Biochemist: The target is a bacterial DUF968 domain-containing protein: MRKADKSHMNRIAEIGCILCDHLGYGRTPAHLHHIREGQGMSQRASNFLVVPLCPEHHQGNSGVHGLGEKGFYTRYKLSELDLLAMTIEKLYDNIR

The starting antibody Fv, numbered sequentially along each chain, is: VH: EVQLQESGPSLVKPSQTLSLTCSVTGVSITLKTGNWIRKFPGNKFEYMGYISFRGDTNYNPSLKSRISFTRDTSKNQFYLKLNSVTTEDTATYYCAIKKPNIWGAGTTVTVSS VL: DVVMTQSPVSLPVSLGDQASISCRSSQSLVDSYGDIYLHWFLQKPGQSPKLLIYKASNRYSGVPDRFSGSGSGTDFTFKISRVEAEDLGVYFCFQQLQLPLTFGGGTKLEIK

Predicted structure:
Amino acid sequence: MRKADKSHMNRIAEIGCILCDHLGYGRTPAHLHHIREGQGMSQRASNFLVVPLCPEHHQGNSGVHGLGEKGFYTRYKLSELDLLAMTIEKLYDNIR
Amino acid sequence: EVQLQESGPSLVKPSQTLSLTCSVTGVSITLKTGNWIRKFPGNKFEYMGYISFRGDTNYNPSLKSRISFTRDTSKNQFYLKLNSVTTEDTATYYCAIKKPNIWGAGTTVTVSS
Amino acid sequence: DVVMTQSPVSLPVSLGDQASISCRSSQSLVDSYGDIYLHWFLQKPGQSPKLLIYKASNRYSGVPDRFSGSGSGTDFTFKISRVEAEDLGVYFCFQQLQLPLTFGGGTKLEIK
Repeated sequence: MRKADKSHMNRIAEIGCILCDHLGYGRTPAHLHHIREGQGMSQRASNFLVVPLCPEHHQGNSGVHGLGEKGFYTRYKLSELDLLAMTIEKLYDNIR
Repeated sequence: EVQLQESGPSLVKPSQTLSLTCSVTGVSITLKTGNWIRKFPGNKFEYMGYISFRGDTNYNPSLKSRISFTRDTSKNQFYLKLNSVTTEDTATYYCAIKKPNIWGAGTTVTVSS
Repeated sequence: DVVMTQSPVSLPVSLGDQASISCRSSQSLVDSYGDIYLHWFLQKPGQSPKLLIYKASNRYSGVPDRFSGSGSGTDFTFKISRVEAEDLGVYFCFQQLQLPLTFGGGTKLEIK
């Protein structure tokens, strides 16, 4: 893993769960979820296409893996790209 | 720090349209859903509805024929219009973001002839 | 609409007392995944509402541990273990399961 990838992923993890932030629950500890933007979920997936999600919103029944893409959109009206946009916006807010 | 502030008239006559502005500082509303809530005398809150960051609106059915929400991302503002007001619309009006957790301090609107 | 019934309406206390507030909903606030959509907030005079407890029992960031929430289904409780002067104001429960979002009638915490 490149030095820049690790630096980016660490900064994203420091944001906390982006969905909890969106829902107004404050900062919660987060894991990193790789977005399925490209073909195949391989080692070639970019480490810059990550969003921070708490365990519940990542792997839990109300999360992206538990609900699947359609279920997640139905429940939250958010796509993975929406989460990425929110993550990038938050990253810029934290830098300032 | 994120701050919301409601602004508009404090006195509106019956049958007129109430127009309020929610000004947001400290965060861009580009990816935020805006909520409107009002509190009547006697501590009774009523959720009025939301406008999503995509522009989708959801209005409380009790108000659906009379209200509309808009937003302007270049000014970082949400807007409320409530038509045909009566004295029963006298309340403190709040805007809020984050579903909702971050609220403005509210603006009191009196509807009186 | 989901009806939220909050009691008591007024809760006079001495500083250092425990305070307990009840909130009941006309239907379950637990979704099919077990998430509880009941929240508590405080509004002090002239101030914006402040979230204290989310999803029935989770303290919002920066909220002191003397504040707690419990309950599930339709019956919920909010407690302050030792009331301080800064805790005075009106407490509200609020449900986020169904639109329109609905609120309890409030409990005014005041000094005896």

Structural biologist: All structures and binding changes here are computed predictions, not measurements.

Biochemist: What happens with light Y33F and light Y54F?

Structural biologist: This mutant scores below the starting design, which remains the parent. Light Y33 rests against target L67 and R75, and framework residue light Y54 against target Y25. Phenylalanine keeps both rings, yet the mutant cannot be placed reliably, suggesting that at least one hydroxyl matters.

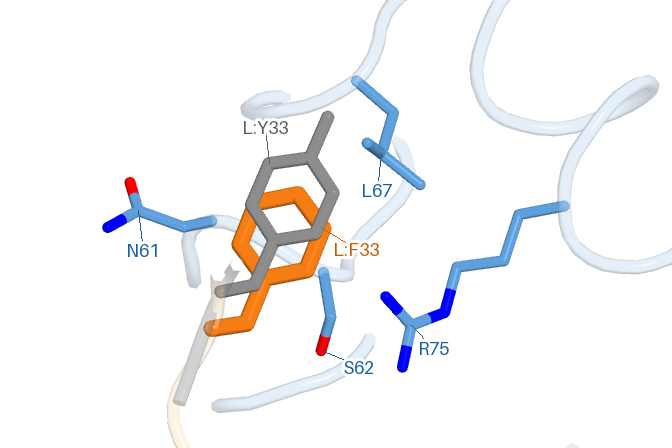
Light Y33F is shown with target N61, S62, L67 and R75, with the old side chain gray, the new orange and the target blue. The close-ups each come from a single predicted structure, whose polar contacts are dashed; the text counts only contacts that most of the models share.

Biochemist: And light S32K with light Y37F?

Structural biologist: Predicted affinity increases, making this the parent. In CDR-L1, light 37 trades a hydrogen bond to target R75 for packing, plausibly because an aromatic ring suits arginine's flat, charged group. Light 32 makes no consistent contact before or after, but neither edit can take sole credit.

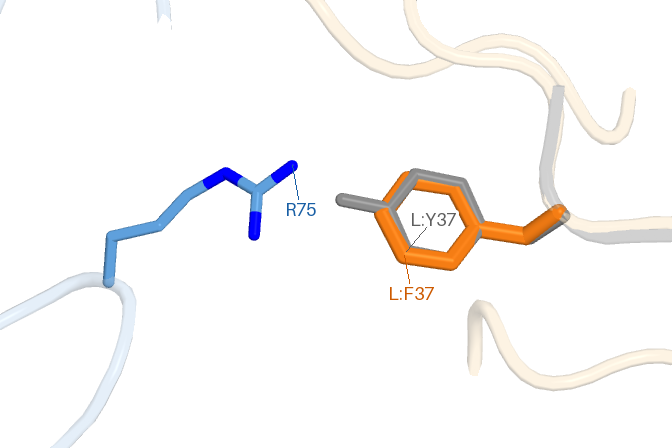
Light Y37F is shown with target R75.

Biochemist: What about heavy K98H with light K55R?

Structural biologist: The pair is expected to reduce affinity and is dropped. In CDR-H3, histidine gives up lysine's salt bridge to target D21 for hydrogen bonds to the backbone of target D21 and H22. Light R55 keeps lysine's contacts, so the lost bridge is the likelier cause.

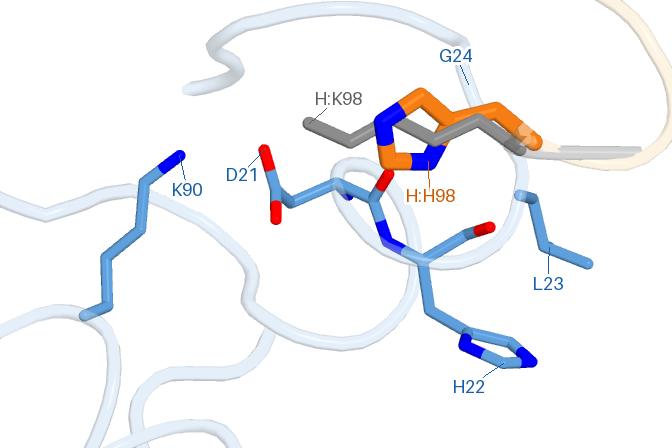
Heavy K98H appears with target D21, H22, L23, G24 and K90.

Biochemist: Heavy R54A with heavy K98L?

Structural biologist: That scores far below the parent. Heavy R54, in CDR-H2, forms a salt bridge with target D82 and a hydrogen bond to target K77's backbone, while heavy K98 pairs with target D21. Nonpolar side chains can do none of this, perhaps explaining why no dependable pose emerges.

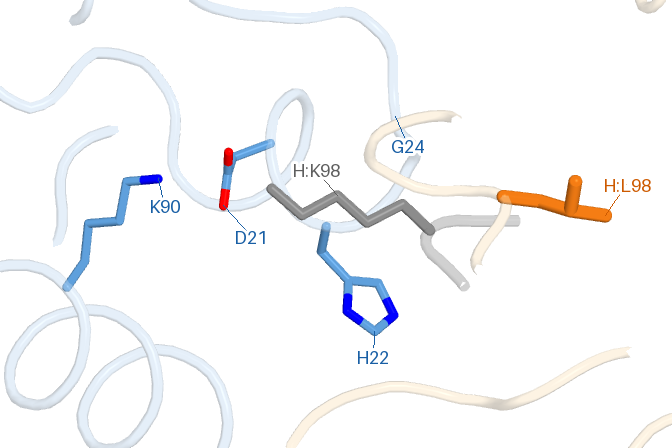
Heavy K98L is laid onto the parent's pose beside target D21, H22, G24 and K90.

Biochemist: How do light Y33N and light F37Q fare?

Structural biologist: They are predicted to destabilize the complex greatly. Both parent rings lie against target R75, and light Y33 also meets target L67. Small polar amides probably cannot replace those broad surfaces, though their own contacts are uncertain.

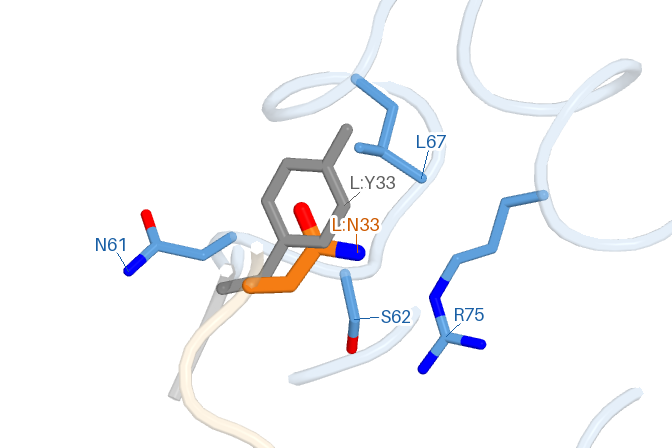
Light Y33N appears with target N61, S62, L67 and R75.

Biochemist: And heavy R54M with light K55Y?

Structural biologist: Predicted affinity decreases sharply. Heavy R54 pairs with target D82, and light K55, in CDR-L2, with target E56. The mutant's placement is unclear, but both replacements are large and neutral, suggesting that bulk cannot substitute for charge at one or both sites.

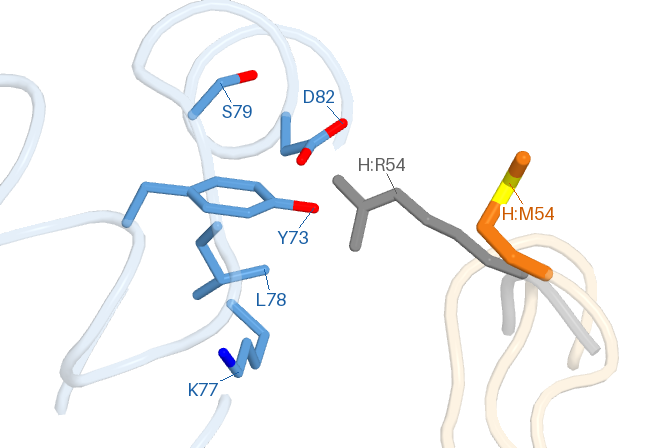
Heavy R54M is laid onto the parent's pose beside target Y73, K77, L78, S79 and D82.

Biochemist: What does light Y60A do?

Structural biologist: It is predicted to diminish binding, so the parent stays. This CDR-L2 tyrosine covers target loop residues Y25 and G26, whereas alanine only grazes Y25. Heavy N101 gains a hydrogen bond to target L23's backbone, apparently too little compensation.

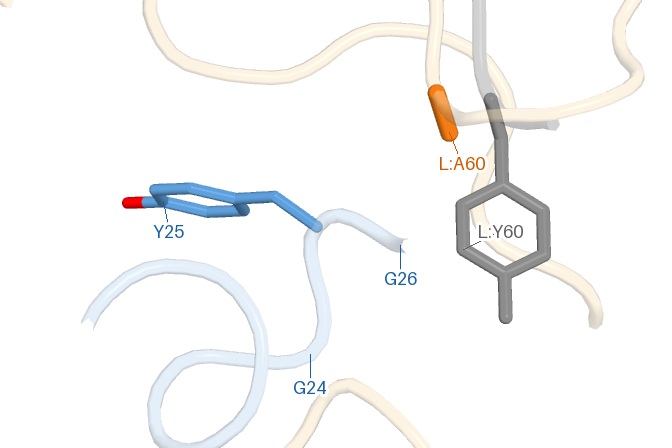
Light Y60A is shown with target G24, Y25 and G26.

Biochemist: And heavy K32W?

Structural biologist: It is expected to reduce affinity greatly. The CDR-H1 lysine forms a salt bridge with E89 on a target helix. Tryptophan removes the charge and adds bulk; without a trustworthy pose, either could be responsible.

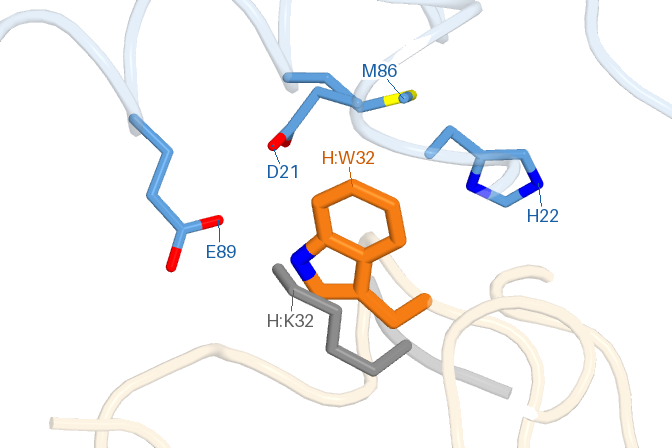
Heavy K32W appears with target D21, H22, M86 and E89.

Biochemist: What about its neighbor, with heavy L31I?

Structural biologist: The mutant scores far below the parent. Leucine nestles against target A85 and M86, while isoleucine's contacts cannot be assigned. Branching nearer the backbone may fit this helix poorly or disturb CDR-H1, but the contacts do not explain so large a drop.

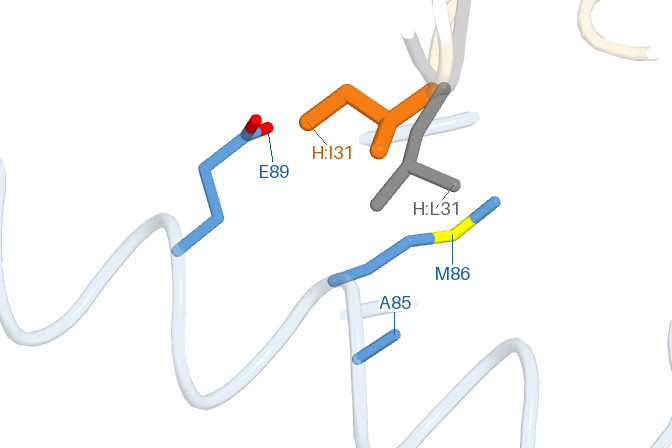
Heavy L31I is laid onto the parent's pose beside target A85, M86 and E89.

Biochemist: Light Y54N together with light Y60T?

Structural biologist: They are predicted to diminish binding severely. Both tyrosines lean on target Y25, and light Y60 also on target G26. Shorter polar side chains presumably leave that loop uncovered, although no convincing bound arrangement emerges.

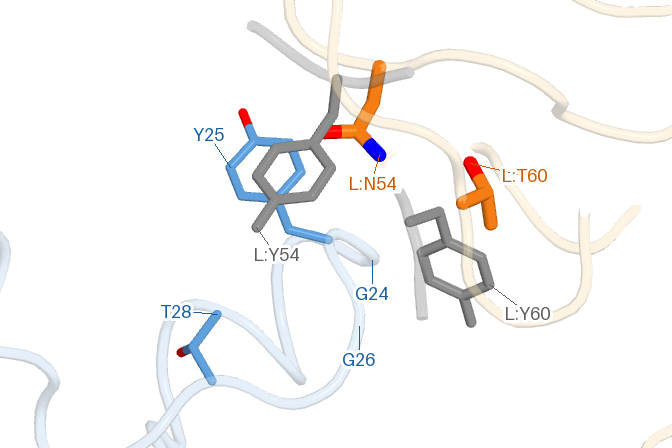
Light Y60T and Y54N appear with target G24, Y25, G26 and T28.

Biochemist: How does heavy K99F fare?

Structural biologist: It is predicted to boost binding and is carried forward. The CDR-H3 lysine sits against target H22 and L23; phenylalanine merely brushes L23, and heavy K98 loses its packing against target G24. These contacts do not explain the gain, though shedding an unpaired charge might help.

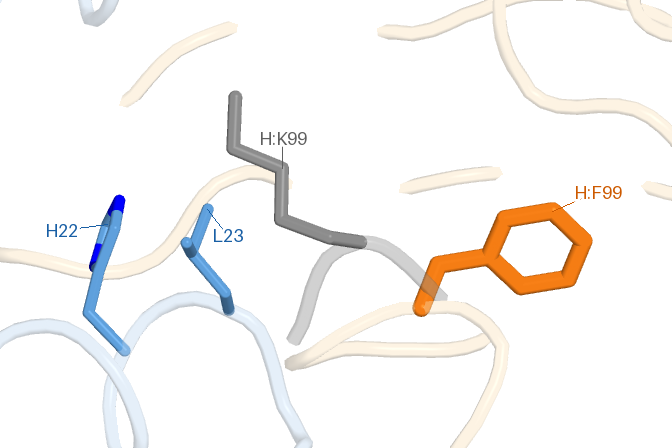
Heavy K99F is shown with target H22 and L23.

Biochemist: And light K55R alone?

Structural biologist: Predicted affinity is essentially unchanged, so lysine stays. Either side chain lies against target Y25 and forms a salt bridge with target E56. That points to heavy K98H as the cost in the earlier pair, although the parent now differs.

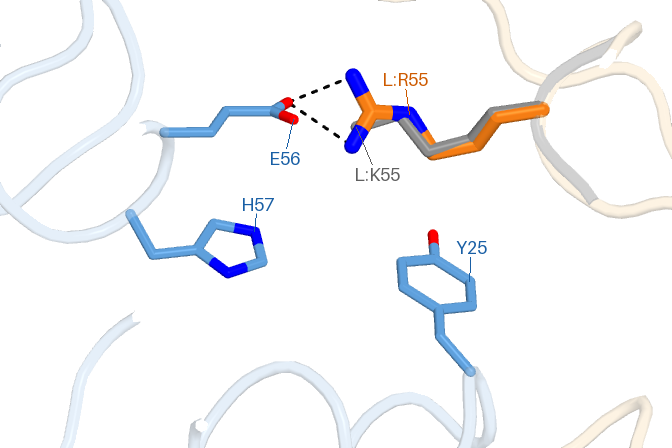
Light K55R appears with target Y25, E56 and H57.

Biochemist: What about heavy F53I with light F37V?

Structural biologist: The pair is predicted to destabilize the complex and is set aside. In CDR-H2, heavy I53 still meets target L78 and D82 but loses M86, while light V37 no longer reaches target R75. Heavy R54 also loses its hydrogen bond to target K77. The rings seem to supply reach, but their contributions cannot be separated.

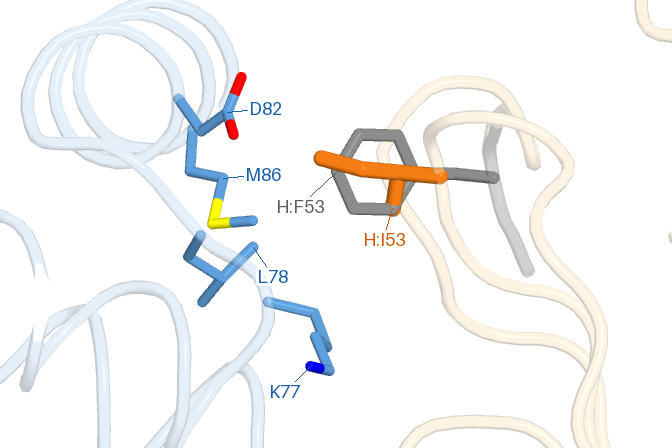
Heavy F53I is shown with target K77, L78, D82 and M86.

Biochemist: Heavy T33D with heavy N101S?

Structural biologist: This mutant is expected to enhance affinity and becomes the parent. In CDR-H1, heavy T33 has no regular contact, and aspartate just skims target H22. In CDR-H3, serine preserves asparagine's packing and hydrogen bond to target G24's backbone. The contacts leave the source of the gain unclear.

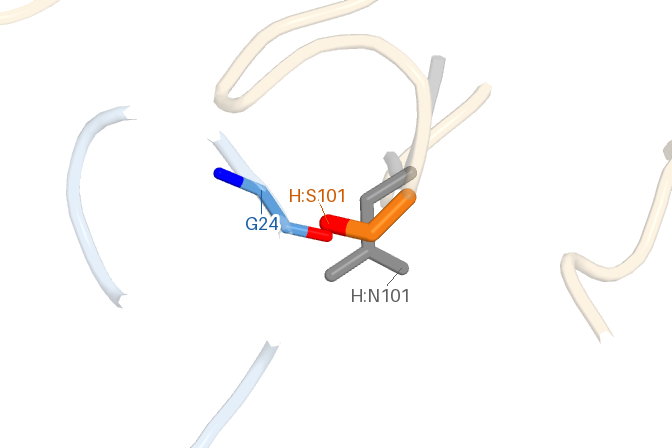
Heavy N101S appears with target G24.

Biochemist: And heavy D33N?

Structural biologist: It scores below the parent, so aspartate stays. Both side chains make only glancing contact with target H22. Since their shapes are similar, the negative charge probably helps, perhaps through longer-range electrostatics.

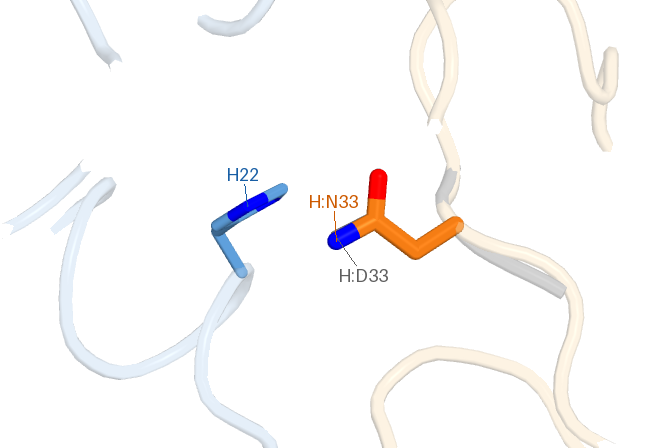
Heavy D33N is shown with target H22.

Biochemist: Which design is best overall?

Structural biologist: The one carrying heavy T33D, K99F and N101S with light S32K and Y37F. It scores far above the start, with a confidently predicted interface. Its sequence is: VH: EVQLQESGPSLVKPSQTLSLTCSVTGVSITLKDGNWIRKFPGNKFEYMGYISFRGDTNYNPSLKSRISFTRDTSKNQFYLKLNSVTTEDTATYYCAIKFPSIWGAGTTVTVSS VL: DVVMTQSPVSLPVSLGDQASISCRSSQSLVDKYGDIFLHWFLQKPGQSPKLLIYKASNRYSGVPDRFSGSGSGTDFTFKISRVEAEDLGVYFCFQQLQLPLTFGGGTKLEIK

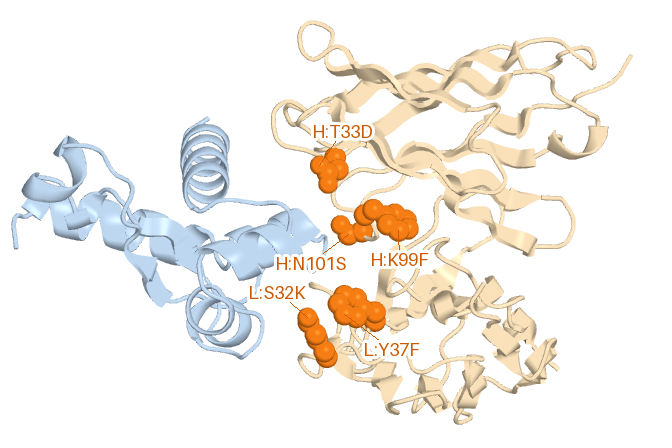
The whole final complex shows the target pale blue, the binder pale orange and side chains differing from the start as orange spheres.

Biochemist: What does this target want from a binder?

Structural biologist: The predictions favor positive side chains facing its acidic residues: heavy K32, R54 and K98 opposite target E89, D82 and D21 respectively, and lysine or arginine at light 55 opposite target E56. Light D31 and D35 pair with target R75, though neither is tested.

They also favor well-fitted packing: leucine at heavy 31 and phenylalanine at heavy 53 around target M86, tyrosine at light 33 against target L67 and R75, and tyrosines at light 54 and 60 around target Y25. Heavy S101 holds target G24's backbone. Heavy D33 and F99, and light K32 and F37 as a pair, are favored despite little direct contact in the final complex.

The edits to avoid are those that neutralize salt bridges, shrink the contacting rings, strip the hydroxyls from light Y33 and Y54 together, or put isoleucine at heavy 31.